Scientist: The target is an acetyltransferase, with this sequence: MPPSQIAEREAIIRRLFCKTKERFLLEQPFYCDYGYNIEIGENFYANMNCVILDEAKVTFGDNVFIAPSCGFYTAGHPLDVEQRNRGLEYARPIRVGNNVWIGAQVCVLPGVTIGDNTVIGAGSVVNRDIPANVIAAGNPCRVIREITEEDKTKYLL

The starting minibinder is: GLVEERRVRFPITRPPHEYLRAVQESLERAFPDIDFMVAKAGPPEDGRLTVRVTYDVPEEIRDDDEAREELAEAIEEVAREAAARLN

All structures and binding effects here are computed, not measured. What does the binder replacement R52W do?

Colleague: Predicted affinity is far lower. The arginine hydrogen-bonds to the backbone of target R15 and Y34 and rests against L16, whereas the tryptophan candidate has no reliable bound arrangement. A rigid, bulky ring may fit poorly at this strand 3 site. We keep the starting design.

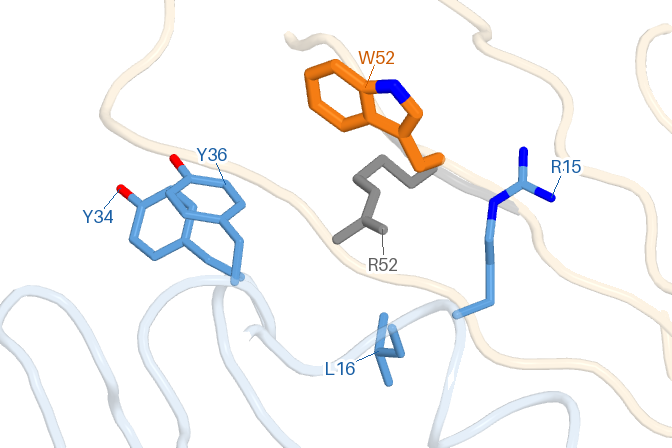
R52W is overlaid on the earlier pose, with the old side chain gray, the new one orange, and target R15, L16, Y34 and Y36 blue. These views use one predicted model apiece and draw its polar contacts as dashes; some don't hold up in repeat predictions, and the text doesn't count them.

Scientist: What about Y55F with D56P, further along strand 3?

Colleague: Predicted affinity is essentially unchanged, so neither is kept. Either ring at binder position 55 only grazes target I12. Proline removes a negative charge beside target E8 and contacts both E8 and I12, while binder D35 gains a hydrogen bond to target Q28. These apparent gains bring no net benefit.

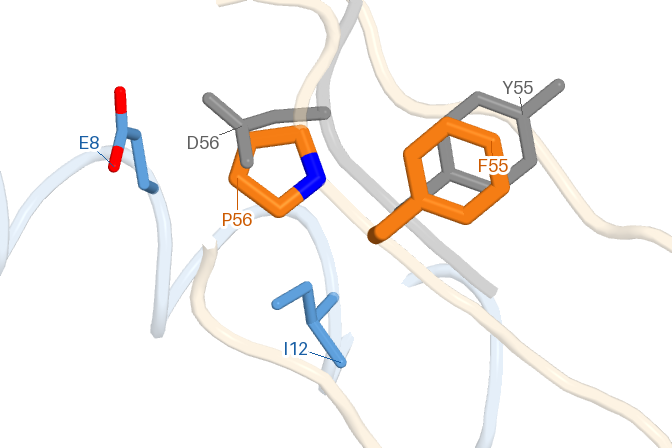
D56P and Y55F appear with target E8 and I12.

Scientist: And M37Q in strand 2, together with R52V?

Colleague: That candidate is predicted to bind far more weakly and cannot be placed with confidence. Binder M37 normally lies against target R9, I12, L16 and F30, a largely hydrophobic patch that may suit glutamine poorly. Valine also cannot make arginine's side-chain hydrogen bonds, so either replacement could be responsible.

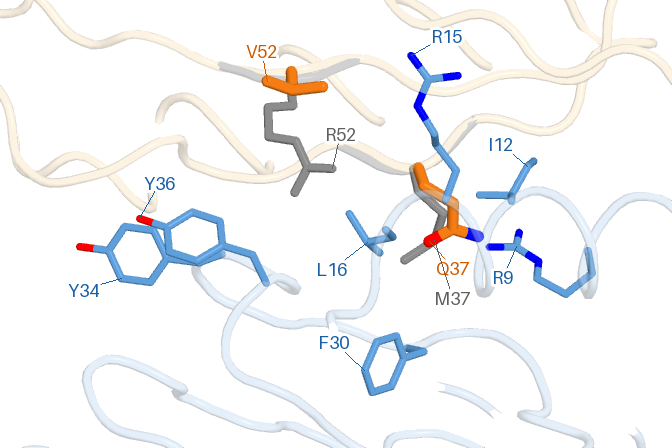
M37Q and R52V are overlaid on the earlier pose near target I12, R15, L16, F30 and Y34.

Scientist: How does the loop replacement D35A fare?

Colleague: It is predicted to stabilize the complex, giving the best design so far. Aspartate forms a salt bridge with target R9 and touches I12; alanine instead sits against Q5, E8 and R9. Binder P32 gains a backbone hydrogen bond to target Q5, although binder M37 and R52 lose some contacts. A small, neutral residue near target E8 may be worth more than the salt bridge.

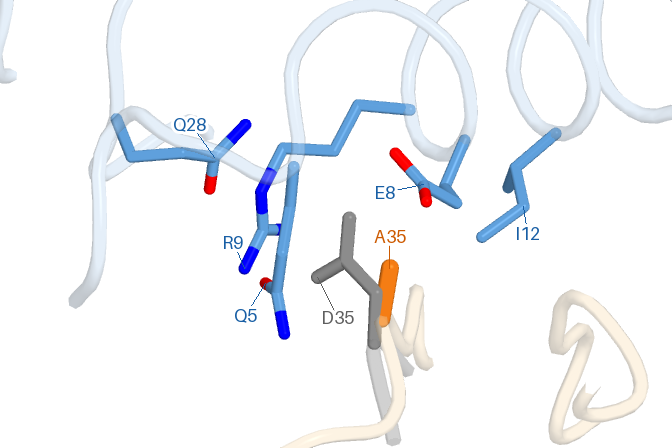
D35A is shown with target Q5, E8, R9, I12 and Q28.

Scientist: Keeping A35, what happens with R21L in helix 1?

Colleague: Predicted affinity falls sharply, and no dependable pose emerges. The arginine lies against target Y31. Its long, charged side chain may suit that aromatic ring in a way leucine cannot.

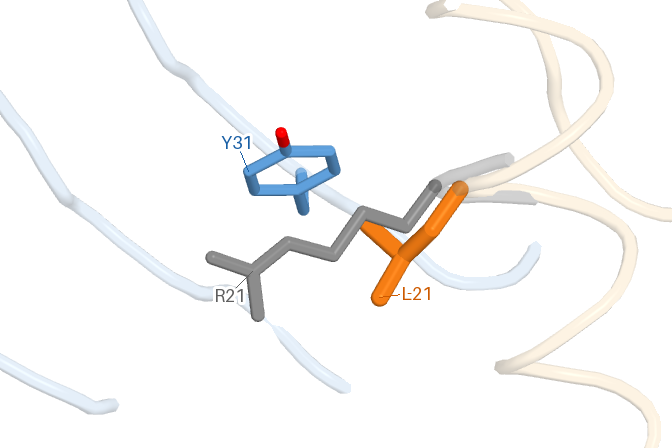
R21L is shown with target Y31.

Scientist: Suppose the same helix takes R21F and E25L?

Colleague: Binding is predicted to be weaker. Neither new residue holds a steady contact, whereas binder R21 rests on target Y31 and binder E25 brushes it. Binder V3 gains contact with target I12, but the more hydrophobic helix does not pay off.

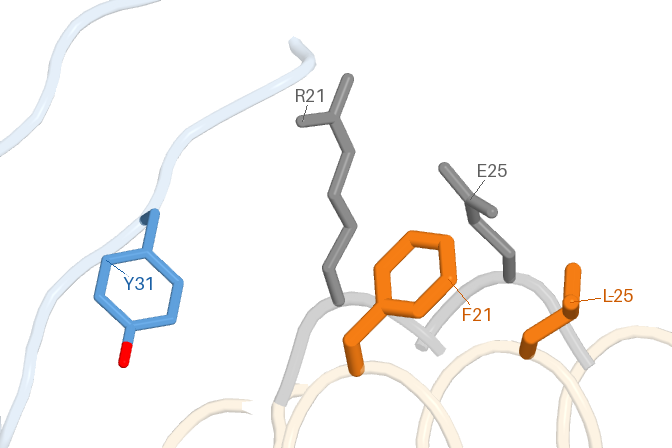
R21F and E25L appear with target Y31.

Scientist: What comes of Q24W in helix 1, plus R52M?

Colleague: The pair is predicted to destabilize the complex greatly, leaving its geometry uncertain. Binder Q24 only skims target M1, while binder R52 donates a hydrogen bond to the backbone of target Y34, which methionine's side chain cannot do. That loss, the tryptophan's bulk or both may matter.

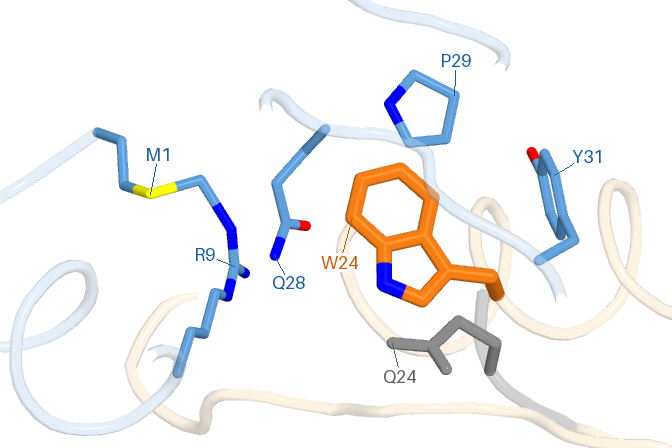
Q24W is shown with target M1, R9, Q28, P29 and Y31.

Scientist: And G1P at the binder's N-terminus, with D56A?

Colleague: Predicted affinity is much higher, and both join the best design so far. Glycine has no lasting contact, but proline nestles against target A7, E8 and A11. Alanine still touches target E8, without aspartate's like charge. Binder V3 and M37 also gain contacts with target I12 and Y31, respectively. Charge relief may help, though the D56P candidate removes that charge without benefit, and neither replacement is isolated.

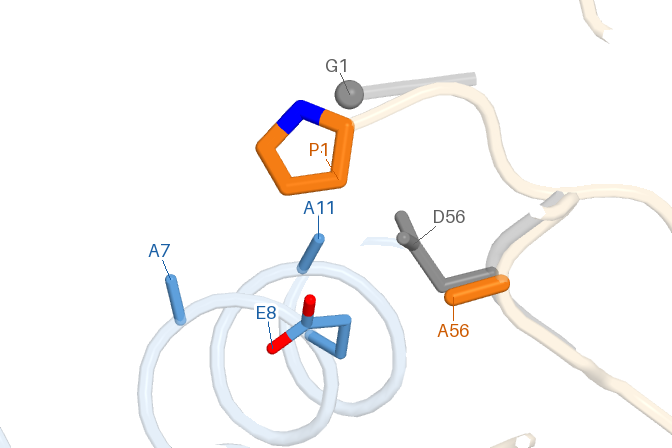
D56A and G1P appear with target A7, E8 and A11.

Scientist: From there, what do L20K in helix 1 and A35H do?

Colleague: This candidate is predicted to bind more weakly. Lysine keeps leucine's contact with target Y31, adding a hydrogen bond to it and a salt bridge with target D33. Histidine adds a hydrogen bond to target E8. However, binder P32 loses its bond to target Q5, and binder M37 leaves target Y31. The new polar contacts may not repay the cost of shedding water.

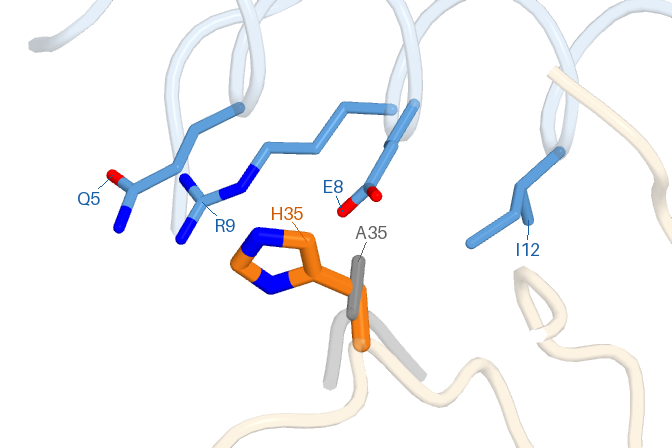
A35H is shown with target Q5, E8, R9 and I12.

Scientist: What about F36Y in strand 2?

Colleague: Predicted affinity is far lower, with no trustworthy placement on the target. The phenylalanine makes only glancing contact with target R9 and I12, so the contacts do not explain why one hydroxyl matters so much.

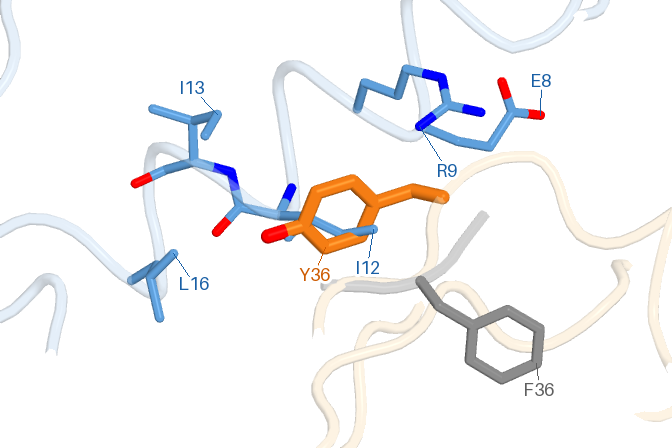
F36Y is overlaid on the earlier pose near target E8, R9, I12, I13 and L16.

Scientist: How do R52K and T54L fare in strand 3?

Colleague: Together they are predicted to bind more tightly, and both carry forward. Lysine preserves the hydrogen bond to the backbone of target Y34. Where threonine touches only target I12, leucine reaches I12, R15 and L16. That broader nonpolar coverage plausibly outweighs the lost bond between binder P32 and target Q5, though lysine may contribute too.

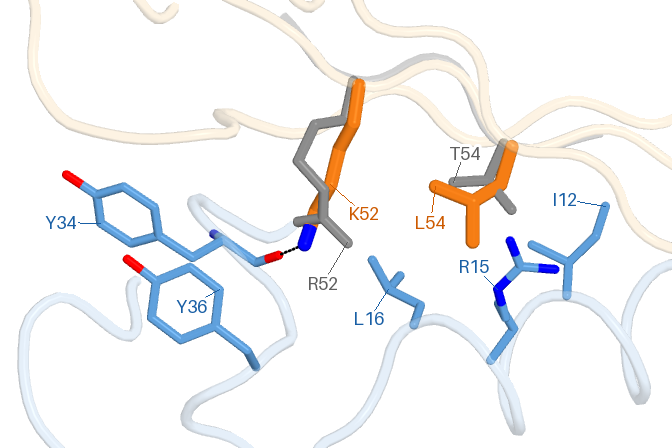
T54L and R52K appear with target I12, R15, L16, Y34 and Y36.

Scientist: And D33Q in the binder's loop?

Colleague: Predicted affinity stays about level, so the aspartate remains. It scarcely reaches target Q5, while glutamine contacts target P3 and makes a backbone hydrogen bond to Q5. Contacts so near the target's N-terminus may count for little.

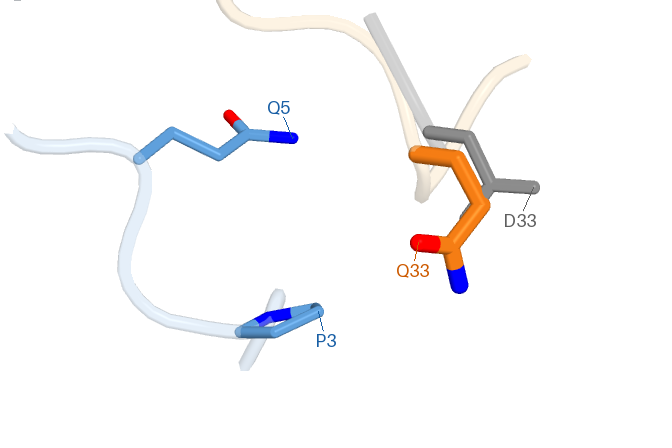
D33Q is shown with target P3 and Q5.

Scientist: What follows from A35S with L54D?

Colleague: They are predicted to destabilize the complex severely. Serine trades alanine's contact with target R9 for a hydrogen bond to E8. Aspartate trades leucine's packing for a salt bridge with target R15. Binder F36 gains a backbone hydrogen bond to target R9, but binder V3 and K52 lose their bonds to target R15 and Y34. Putting a charge beside target I12 and L16 is a likely cost, although serine's share is unknown.

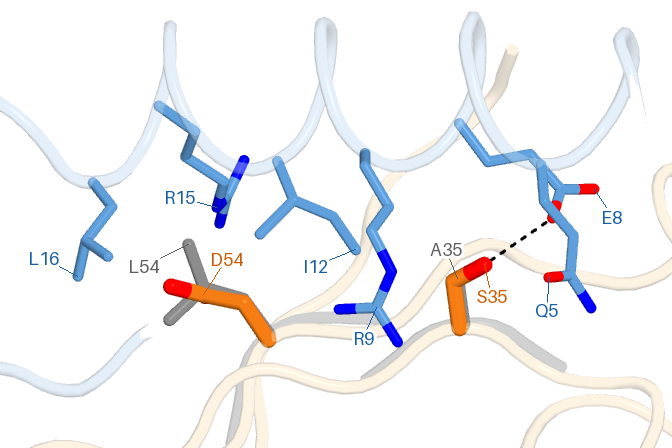
A35S and L54D appear with target E8, R9, I12, R15 and L16.

Scientist: What about P1Y, with K40H in strand 2?

Colleague: Predicted affinity is lower. Tyrosine keeps proline's contacts with target A7 and E8 but misses A11. Histidine retains the backbone pairing with target D33 and the packing against D33 and Y34, but lacks lysine's salt bridge to that aspartate, as expected of a mostly neutral side chain. Either loss could matter.

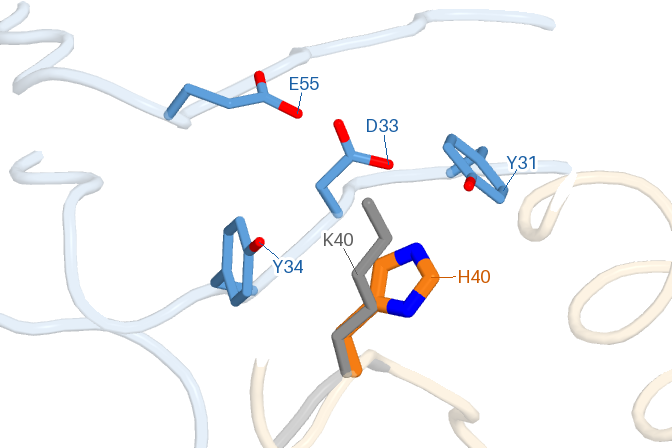
K40H is shown with target Y31, D33, Y34 and E55.

Scientist: Suppose strand 3 takes K52M and L54K?

Colleague: Weaker binding is predicted. Methionine gives up the bond to target Y34 and finds no stable partner. The new lysine touches target R15 and L16 but not I12. Binder P32 regains its bond to target Q5, apparently too little to compensate.

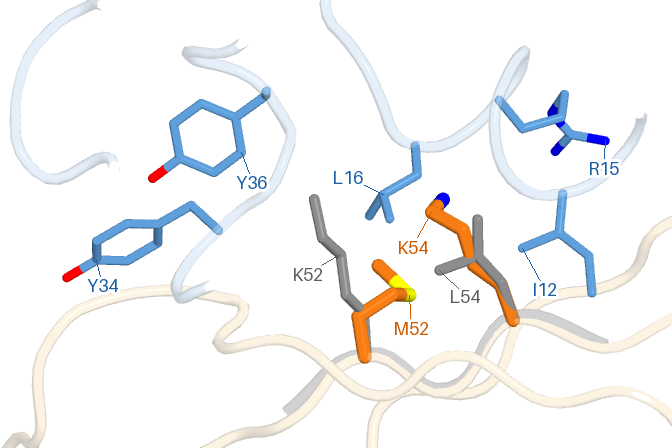
L54K and K52M appear with target I12, R15, L16, Y34 and Y36.

Scientist: What does A39Y do in strand 2?

Colleague: It lowers predicted affinity substantially. Alanine sits against target Y34; tyrosine also reaches L16, but binder K52 loses its hydrogen bond to target Y34. The ring may crowd the lysine out.

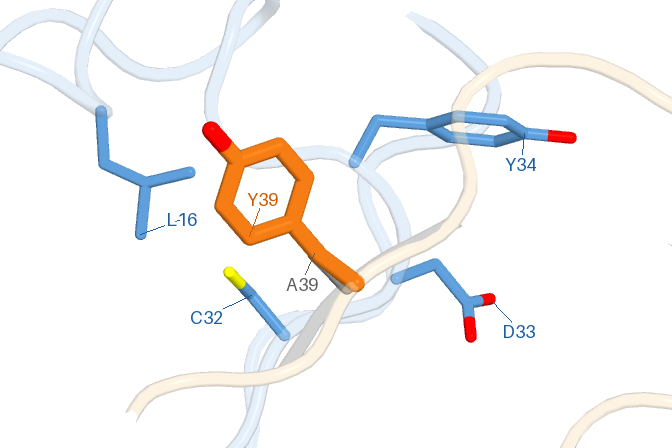
A39Y is shown with target L16, C32, D33 and Y34.

Scientist: And the loop replacement P43Y, with L54W?

Colleague: That candidate is predicted to bind more weakly. Binder position 43 hardly meets target Y34 either way, and tryptophan covers the same target residues as leucine. Binder P32 regains its bond to target Q5, while binder K52 loses its bond to target Y34, perhaps because of the nearby tryptophan's bulk.

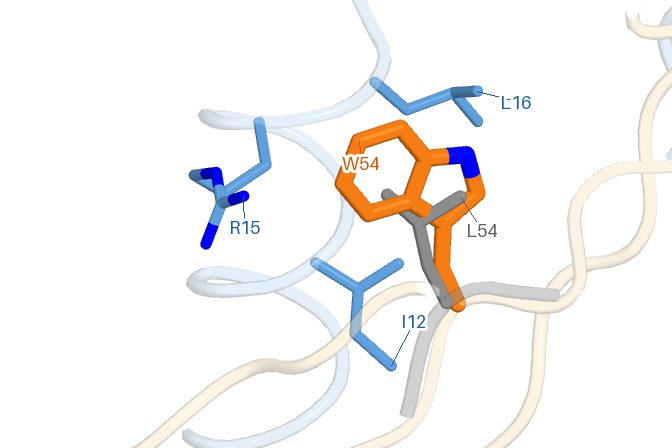
L54W is shown with target I12, R15 and L16.

Scientist: How does A39L fare?

Colleague: It is predicted to destabilize the complex strongly. Leucine extends beyond target Y34 to L16 and C32, binder M37 reaches target I13, and binder K40 gains a salt bridge with target E55. Yet the bond from binder K52 to target Y34 disappears, as with A39Y, suggesting that this site needs a small residue.

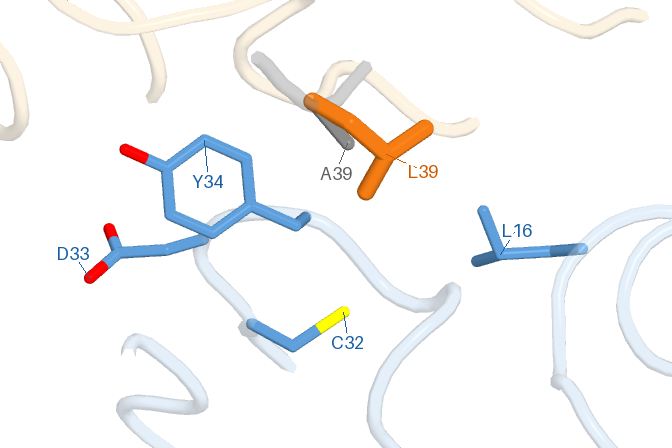
A39L is shown with target L16, C32, D33 and Y34.

Scientist: Which design is best overall?

Colleague: The one carrying G1P, D35A, R52K, T54L and D56A, which has a confidently modelled interface and is predicted to bind far more tightly than the start. Its sequence is: PLVEERRVRFPITRPPHEYLRAVQESLERAFPDIAFMVAKAGPPEDGRLTVKVLYAVPEEIRDDDEAREELAEAIEEVAREAAARLN

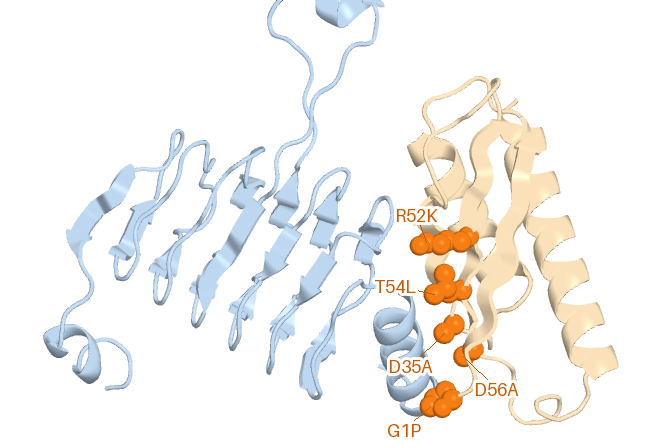
The final complex has the target in pale blue and the binder in pale orange, with side chains that differ from the start as orange spheres.

Scientist: So what does this target want from a binder?

Colleague: The predictions favor nonpolar coverage of the target helix from A7 to L16, supplied by binder P1, V3, M37 and L54, with small, neutral residues at binder positions 35 and 56 near target R9 and E8. Along target Y31 to Y34, they favor binder L20 against the first ring and a small A39 against the second. Binder K40 supplies backbone pairing and a salt bridge to target D33, and binder position 52 suits a long hydrogen-bond donor, lysine or arginine, reaching the backbone of target Y34.

They argue against enlarging binder position 39 or replacing binder R21 or F36 and, less certainly because the replacements come in pairs, against charge or a very large ring at position 54. Extra contacts are not favored when they cost the hydrophobic packing or the hydrogen bond to target Y34.